The target was EKC/KEOPS complex subunit PCC1 from Ogataea.

Target sequence: MVFSHRLSYRIPFCSAKQARIAQGSLQPDPTLKPSELQAVYTVDDNVLTITFDGVSERVIRVAANNTIENLKTVIECLEEFEIKSC

Starting nanobody, numbered sequentially along the chain: QVQLQESGGGLVQAGGSLRLSCAASGTDISRLPMGWYRQAPGKQREWVAGILLNDVTIYADFVKGRFTISRDNAKNTVFLQMNSLKPEDTAVYYCNRLLPSRRREPPPWGKGTQVTVSS

Nothing was measured for binding; every structure and outcome here came from computational prediction.

Trial 1 made the nanobody edits Leu53Phe in CDR2 and Pro107Leu in CDR3, and the variant ranked better, becoming the incumbent. Leu53 had formed a backbone hydrogen bond to the target's Ser25 and rested against Ser25 and Asn70. The larger phenyl ring kept all this and also reached Thr73 and Val74. Position 107 had no lasting contact in either form, and the binder's Ser101 lost its hydrogen bonds to Glu80. Wider coverage by the ring was the plausible gain, though the edits were not separated.

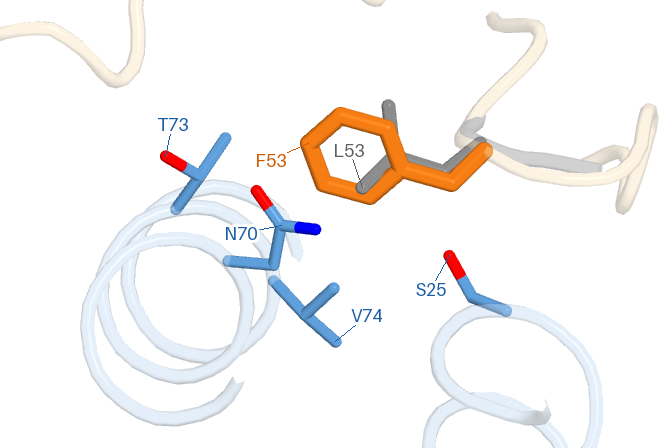
Leu53Phe beside Ser25, Asn70, Thr73 and Val74, with the old side chain gray, the new one orange and target residues blue. Each close-up shows one of several predicted models, with close polar atoms joined by dashes; the text follows the consensus of the predictions, so the two can differ.

Trial 2 paired Leu98Ile with Arg102Tyr, both in CDR3. It came out behind in the prediction and was dropped. Isoleucine touched the target's Cys77 and Phe81, as leucine had. Arg102 had only grazed Glu76, whereas tyrosine hydrogen-bonded to Glu69 and leaned on Lys72. These added contacts did not explain the decline; isoleucine, which branches closer to the backbone, may have fitted less comfortably.

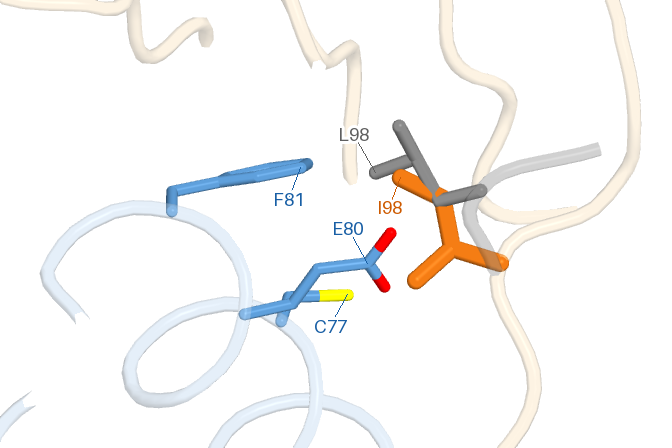
Leu98Ile with the target's Cys77, Glu80 and Phe81.

Trial 3 combined Pro33Leu in CDR1 with Leu99Val and Arg102Pro in CDR3. By the model, this variant was more likely to bind, and all three edits were carried forward. Position 33 still lay against the target's Thr73, position 99 still brushed Phe81, and proline gave up arginine's faint contact with Glu76. The contacts offered no clear reason, although proline restricts the backbone and might have steadied CDR3.

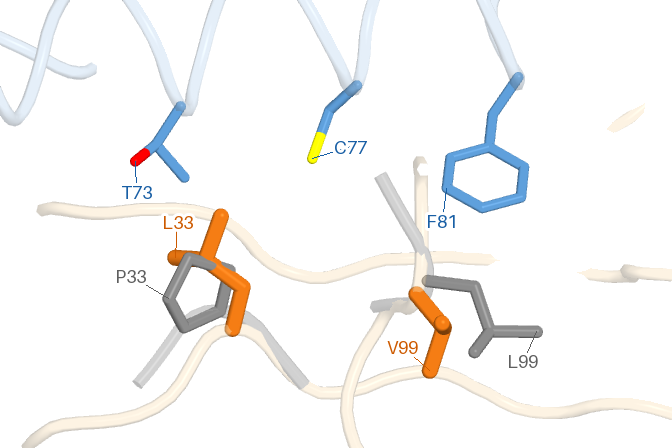
Pro33Leu and Leu99Val with the target's Thr73, Cys77 and Phe81.

In trial 4, Leu52Ser and Tyr59Ile in CDR2 joined Leu98Ile. The variant ranked far worse, and the model could not place it reliably. In the incumbent, both leucines met the target's Cys77, Leu98 also met Phe81, and Tyr59 skimmed Glu82. Small, polar serine probably left part of that nonpolar surface uncovered, but any of the edits could have contributed.

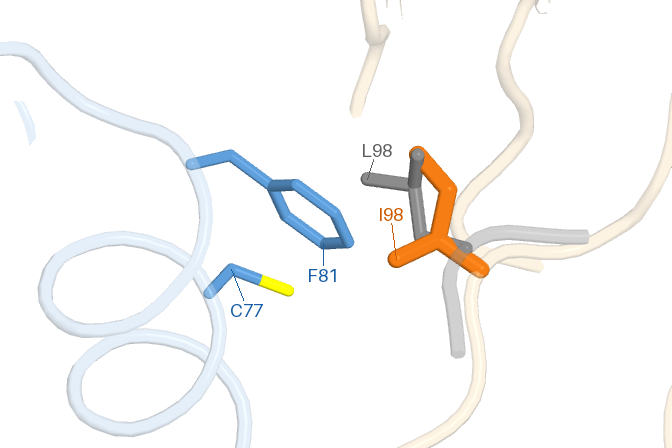
Leu98Ile near the target's Cys77 and Phe81, with the variant laid onto the earlier design's pose.

Trial 5, Leu52Asp with Leu98Tyr, came out far behind the incumbent in the prediction. No dependable arrangement of the complex emerged. Both leucines covering the target's Cys77 had been replaced, one by a charge and the other by a bulky ring. Burying a carboxylate without a partner is costly, and tyrosine may have crowded the space beside Phe81.

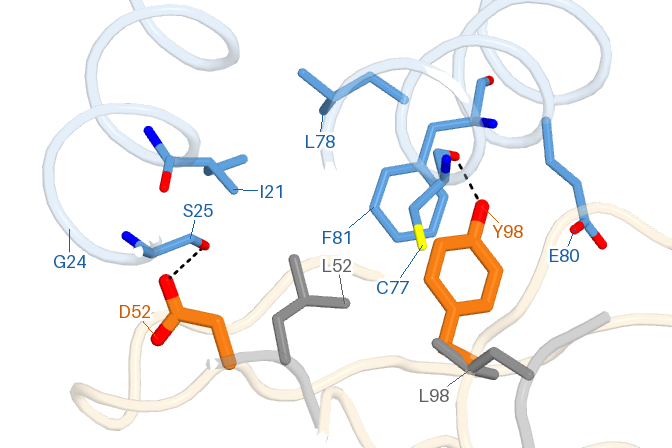
Leu98Tyr and Leu52Asp among target residues including Ser25, Cys77 and Phe81.

Trial 6 altered CDR2 with Asn54Gly, Ile58Tyr and Tyr59Leu. The result was much less likely to bind, by the model, and was discarded. Its position on the target was uncertain. Asn54 had hydrogen-bonded to the backbone of the target's Gly24 and Ser25, Ile58 had sat against Ile21 and Phe81, and Tyr59 had been marginal. Glycine has no side chain to make such bonds, and tyrosine may have been too large at 58.

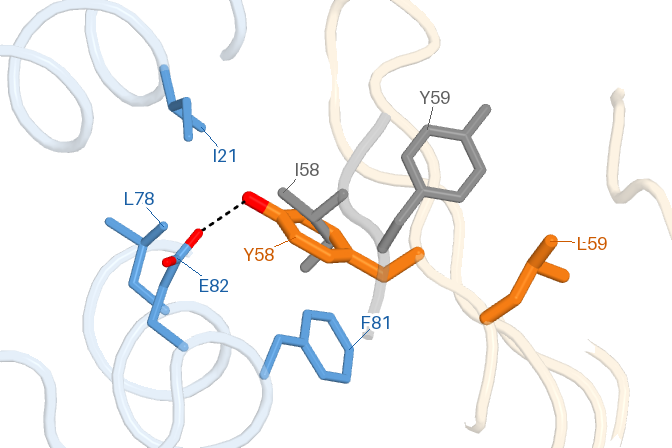
Ile58Tyr and Tyr59Leu near the target's Ile21, Leu78, Phe81 and Glu82.

Trial 7 made the single CDR3 edit Arg104His, which ranked about the same and was not kept. Arginine had lain against the target's Thr73, hydrogen-bonded to it and formed a salt bridge with Glu76. The shorter, mostly neutral histidine held no persistent contact. Those polar bonds apparently contributed little, as is common where water competes for them.

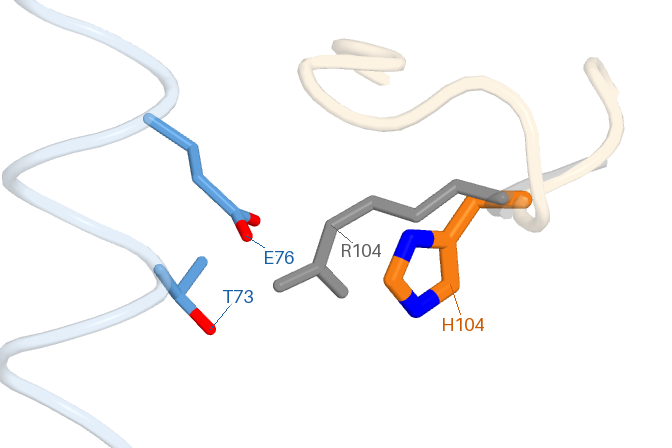
Arg104His with the target's Thr73 and Glu76.

With Leu33Phe and Leu98Tyr, trial 8 fell far behind in the prediction, leaving the incumbent in place. The model settled on no trustworthy complex. Leu33 had touched the target's Thr73, and Leu98 its Cys77 and Phe81, all along one helix. Two rigid rings may have held that helix too far away, although either alone might have been responsible.

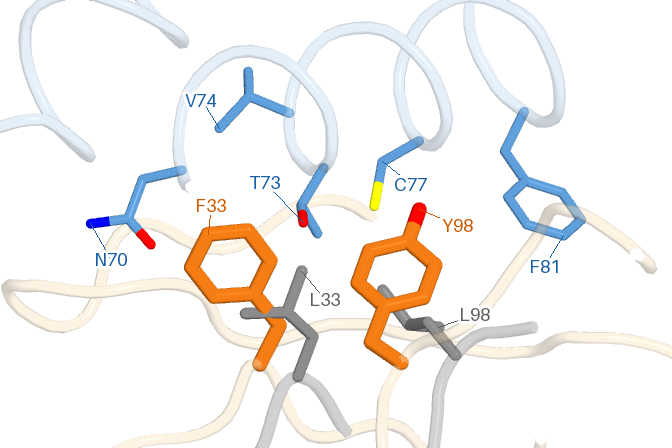
Leu33Phe and Leu98Tyr beside the target's Asn70, Thr73, Val74, Cys77 and Phe81.

Trial 9 introduced Ile58Lys and Leu98Phe, and ranked far worse than the incumbent. The docking was again unreliable. Both original side chains had bordered the target's Phe81, with Ile58 also touching Ile21 and Leu98 touching Cys77. Lysine brought charge to a greasy patch. Phenylalanine lacks tyrosine's hydroxyl, so if position 98 was at fault, shape was a likelier problem than polarity.

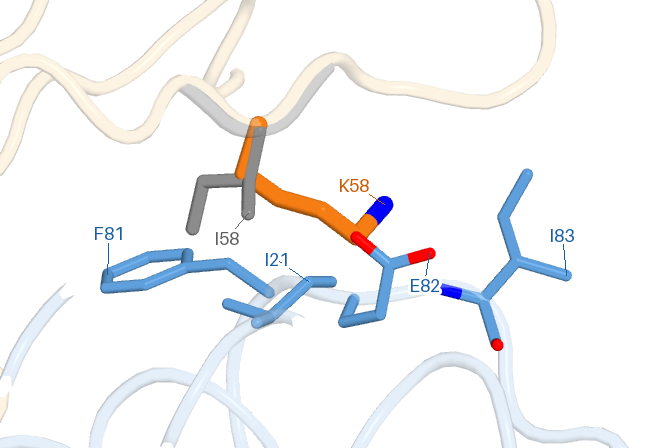
Ile58Lys near the target's Ile21, Phe81, Glu82 and Ile83, with the variant laid onto the earlier design's pose.

Trial 10 brought together Leu52Phe, Val56Ser and Arg104Asn. The model judged it much less likely to bind, and it was set aside. Phe52 extended from the target's Cys77 to Ile21, Val74 and Leu78, but the neighboring binder residue Phe53 lost Asn70, Thr73 and its backbone bond to Ser25. Ser56 kept Ile21 while losing valine's contacts with Gly24 and Ser25, and Asn104, without the salt bridge to Glu76, only brushed Thr73. The new ring may have gained its contacts by displacing more useful ones.

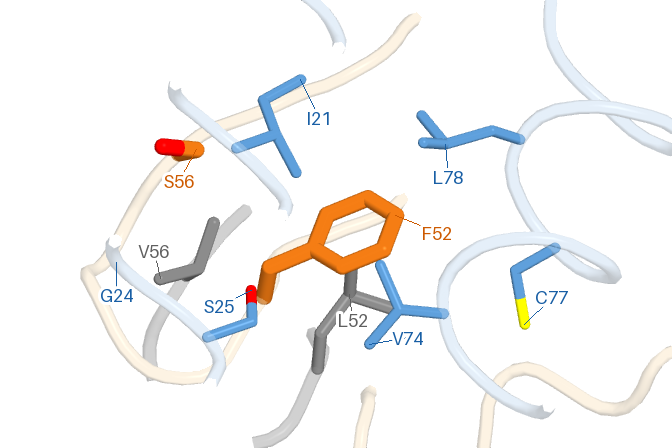
Leu52Phe and Val56Ser among the target's Ile21, Gly24, Ser25, Val74, Cys77 and Leu78.

In trial 11, Phe53Leu and Ser101Pro gave a variant that ranked far worse and was not adopted. Leucine kept the target's Ser25 and Asn70 but fell short of Thr73 and Val74, and proline lost serine's slight contact with Glu76. The binder's Asn54 also lost its bond to Gly24, and Arg104 its bonds to Thr73 and Glu76. This agreed with trial 1 in favoring a ring at 53, though proline could also have distorted CDR3.

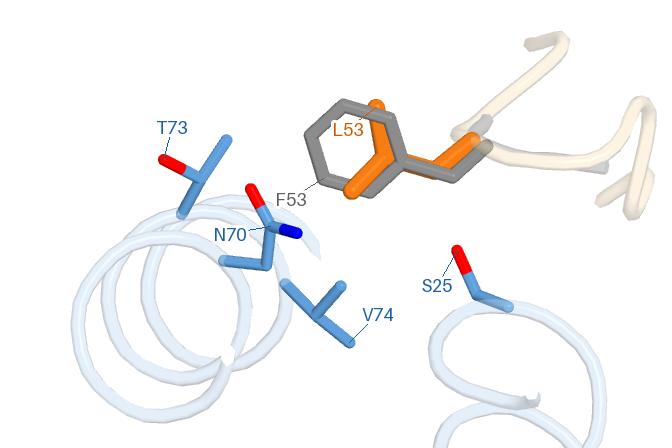
Phe53Leu with the target's Ser25, Asn70, Thr73 and Val74.

Trial 12 made one CDR3 edit, Pro106Asn, which came out ahead in the prediction and gave the new incumbent. Neither residue had a stable contact with the target, yet the surroundings shifted. The binder's Arg104 traded its bonds to Thr73 and Glu76 for a salt bridge with Glu80 and contact with Phe81. Leu33 gained the target's Cys77 while Pro100 lost it. The effect was presumably indirect, with the more flexible asparagine letting the loop settle differently.

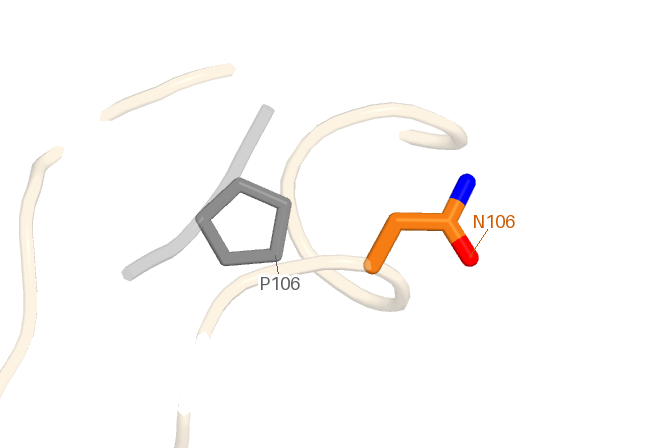
Pro106Asn, with the old binder laid onto the new pose and no target residue close enough to draw.

Leu33Ile and Phe53Gln, in trial 13, left the nanobody much less likely to bind, by the model, and were rejected. Isoleucine preserved the contacts with the target's Thr73 and Cys77. Glutamine, however, only skimmed Gly24, Ser25 and Val74, losing the backbone bond and the ring's broad coverage, while the binder's Leu52 slipped off Cys77. The flexible, polar side chain at 53 was the more probable cause.

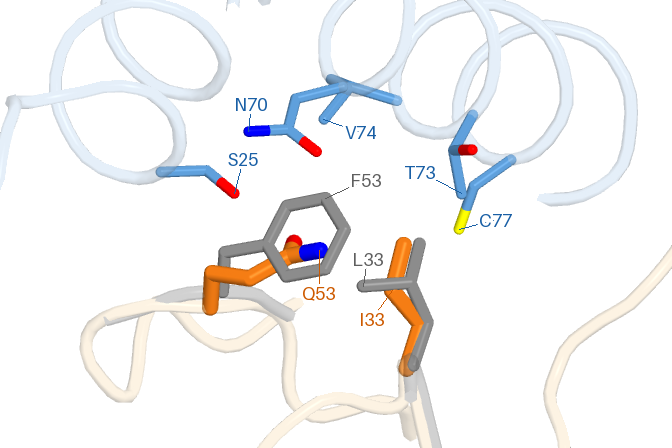
Phe53Gln and Leu33Ile with the target's Ser25, Asn70, Thr73, Val74 and Cys77.

Trial 14 tested Phe53Tyr alone. It drew about level in the prediction, so phenylalanine stayed. Tyrosine retained the backbone bond to the target's Ser25 and contacts with Ser25, Asn70 and Val74, although it lost Thr73 and the binder's Leu52 lost Cys77. The site seemed to accept a six-membered ring with or without a hydroxyl.

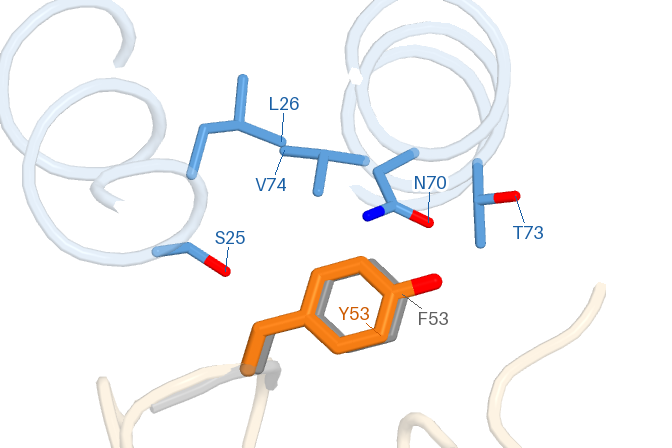
Phe53Tyr with the target's Ser25, Leu26, Asn70, Thr73 and Val74.

Trial 15 combined Leu52Phe, Leu98Ala and Ser101Thr, and ranked far below the incumbent. No convincing complex was predicted. Leu52 had touched the target's Ser25 and Cys77, Leu98 had covered Cys77 and Phe81, and Ser101 had merely grazed Glu80. Alanine probably left a gap at 98 that extra bulk at 52 could not make good.

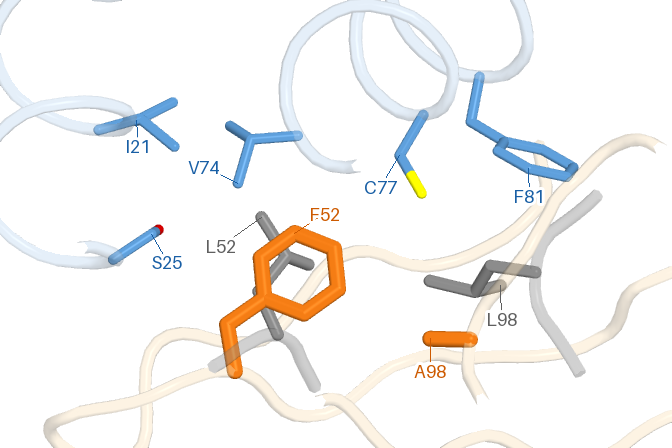
Leu52Phe and Leu98Ala near the target's Ile21, Ser25, Val74, Cys77 and Phe81.

Val99Ala, the sole edit of trial 16, ranked about even and was not carried forward. Both side chains just brushed the target's Phe81. The binder's Leu52, Phe53 and Arg104 lost contact with Cys77, Thr73 and Phe81 respectively, at no evident cost. Unlike its neighbor at 98, this position appeared peripheral.

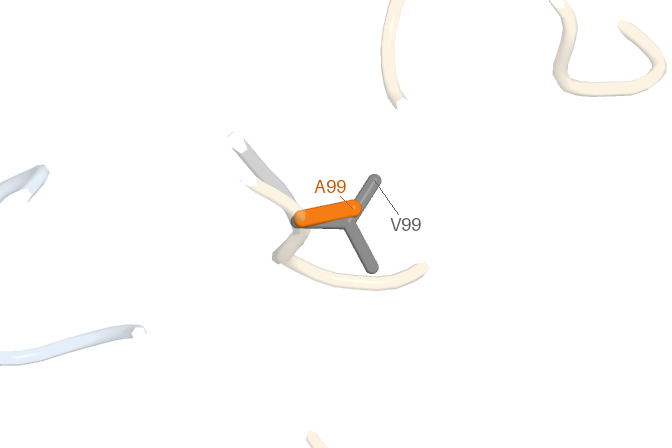
Val99Ala, with no target residue close enough to draw.

Trial 17 paired Phe53Trp with Ser101Glu; it came out behind in the prediction, and the incumbent stood. Tryptophan covered the target's Ser25, Asn70, Thr73 and Val74 but lost the backbone bond to Ser25, and the binder's Leu52 lost Cys77. Glutamate, like serine, lay at the fringe of the target's Glu80. Either an oversized ring or repulsion between the acids could have explained the result.

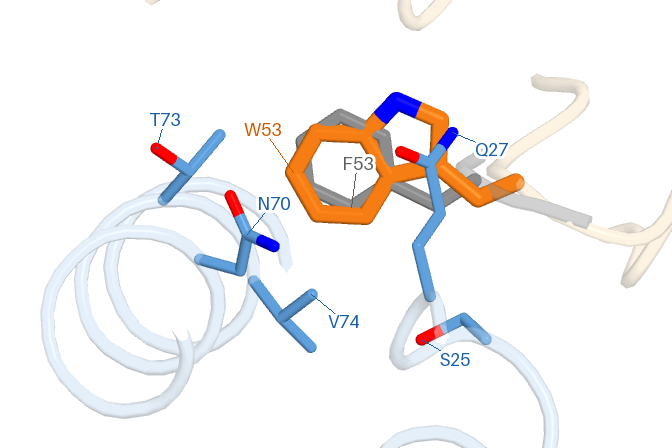
Phe53Trp with the target's Ser25, Gln27, Asn70, Thr73 and Val74.

The best design overall was that of trial 12, carrying Pro33Leu, Leu53Phe, Leu99Val, Arg102Pro, Pro106Asn and Pro107Leu. It ranked far better than the start, with a confidently predicted interface.

Final sequence: QVQLQESGGGLVQAGGSLRLSCAASGTDISRLLMGWYRQAPGKQREWVAGILFNDVTIYADFVKGRFTISRDNAKNTVFLQMNSLKPEDTAVYYCNRLVPSPRRENLPWGKGTQVTVSS

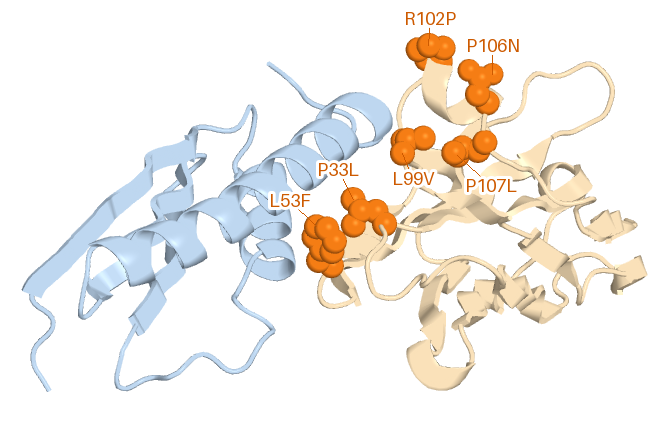
The final complex, with the target pale blue, the binder pale orange and side chains that differ from the start as orange spheres.

The predictions favored a close, largely nonpolar fit against the target's helices. At binder position 53 they preferred phenylalanine or tyrosine, lying over Ser25, Asn70 and Val74 with the backbone bond to Ser25 intact. Around the target's Cys77 and Phe81, the best design placed leucines at 33, 52 and 98, with framework Tyr37 and Trp47 also meeting Phe81. The binder's Val56 and Ile58 covered Ile21, and its Asn54 hydrogen-bonded to the backbone of Gly24, Ser25 and Gln27.

In CDR3, Arg103 and Arg104 paired with the target's Glu76 and Glu80, though an earlier salt bridge from 104 had seemed dispensable. The model also favored asparagine over proline at 106, away from the target. It disfavored variants with leucine, glutamine or tryptophan at 53, polar or charged residues at 52, 56 or 58, or any tested replacement of Leu52 or Leu98. Those edits all came with others, so the predictions argued for preserving the snug aliphatic cluster as a whole and against adding bulk to it merely to gain contacts.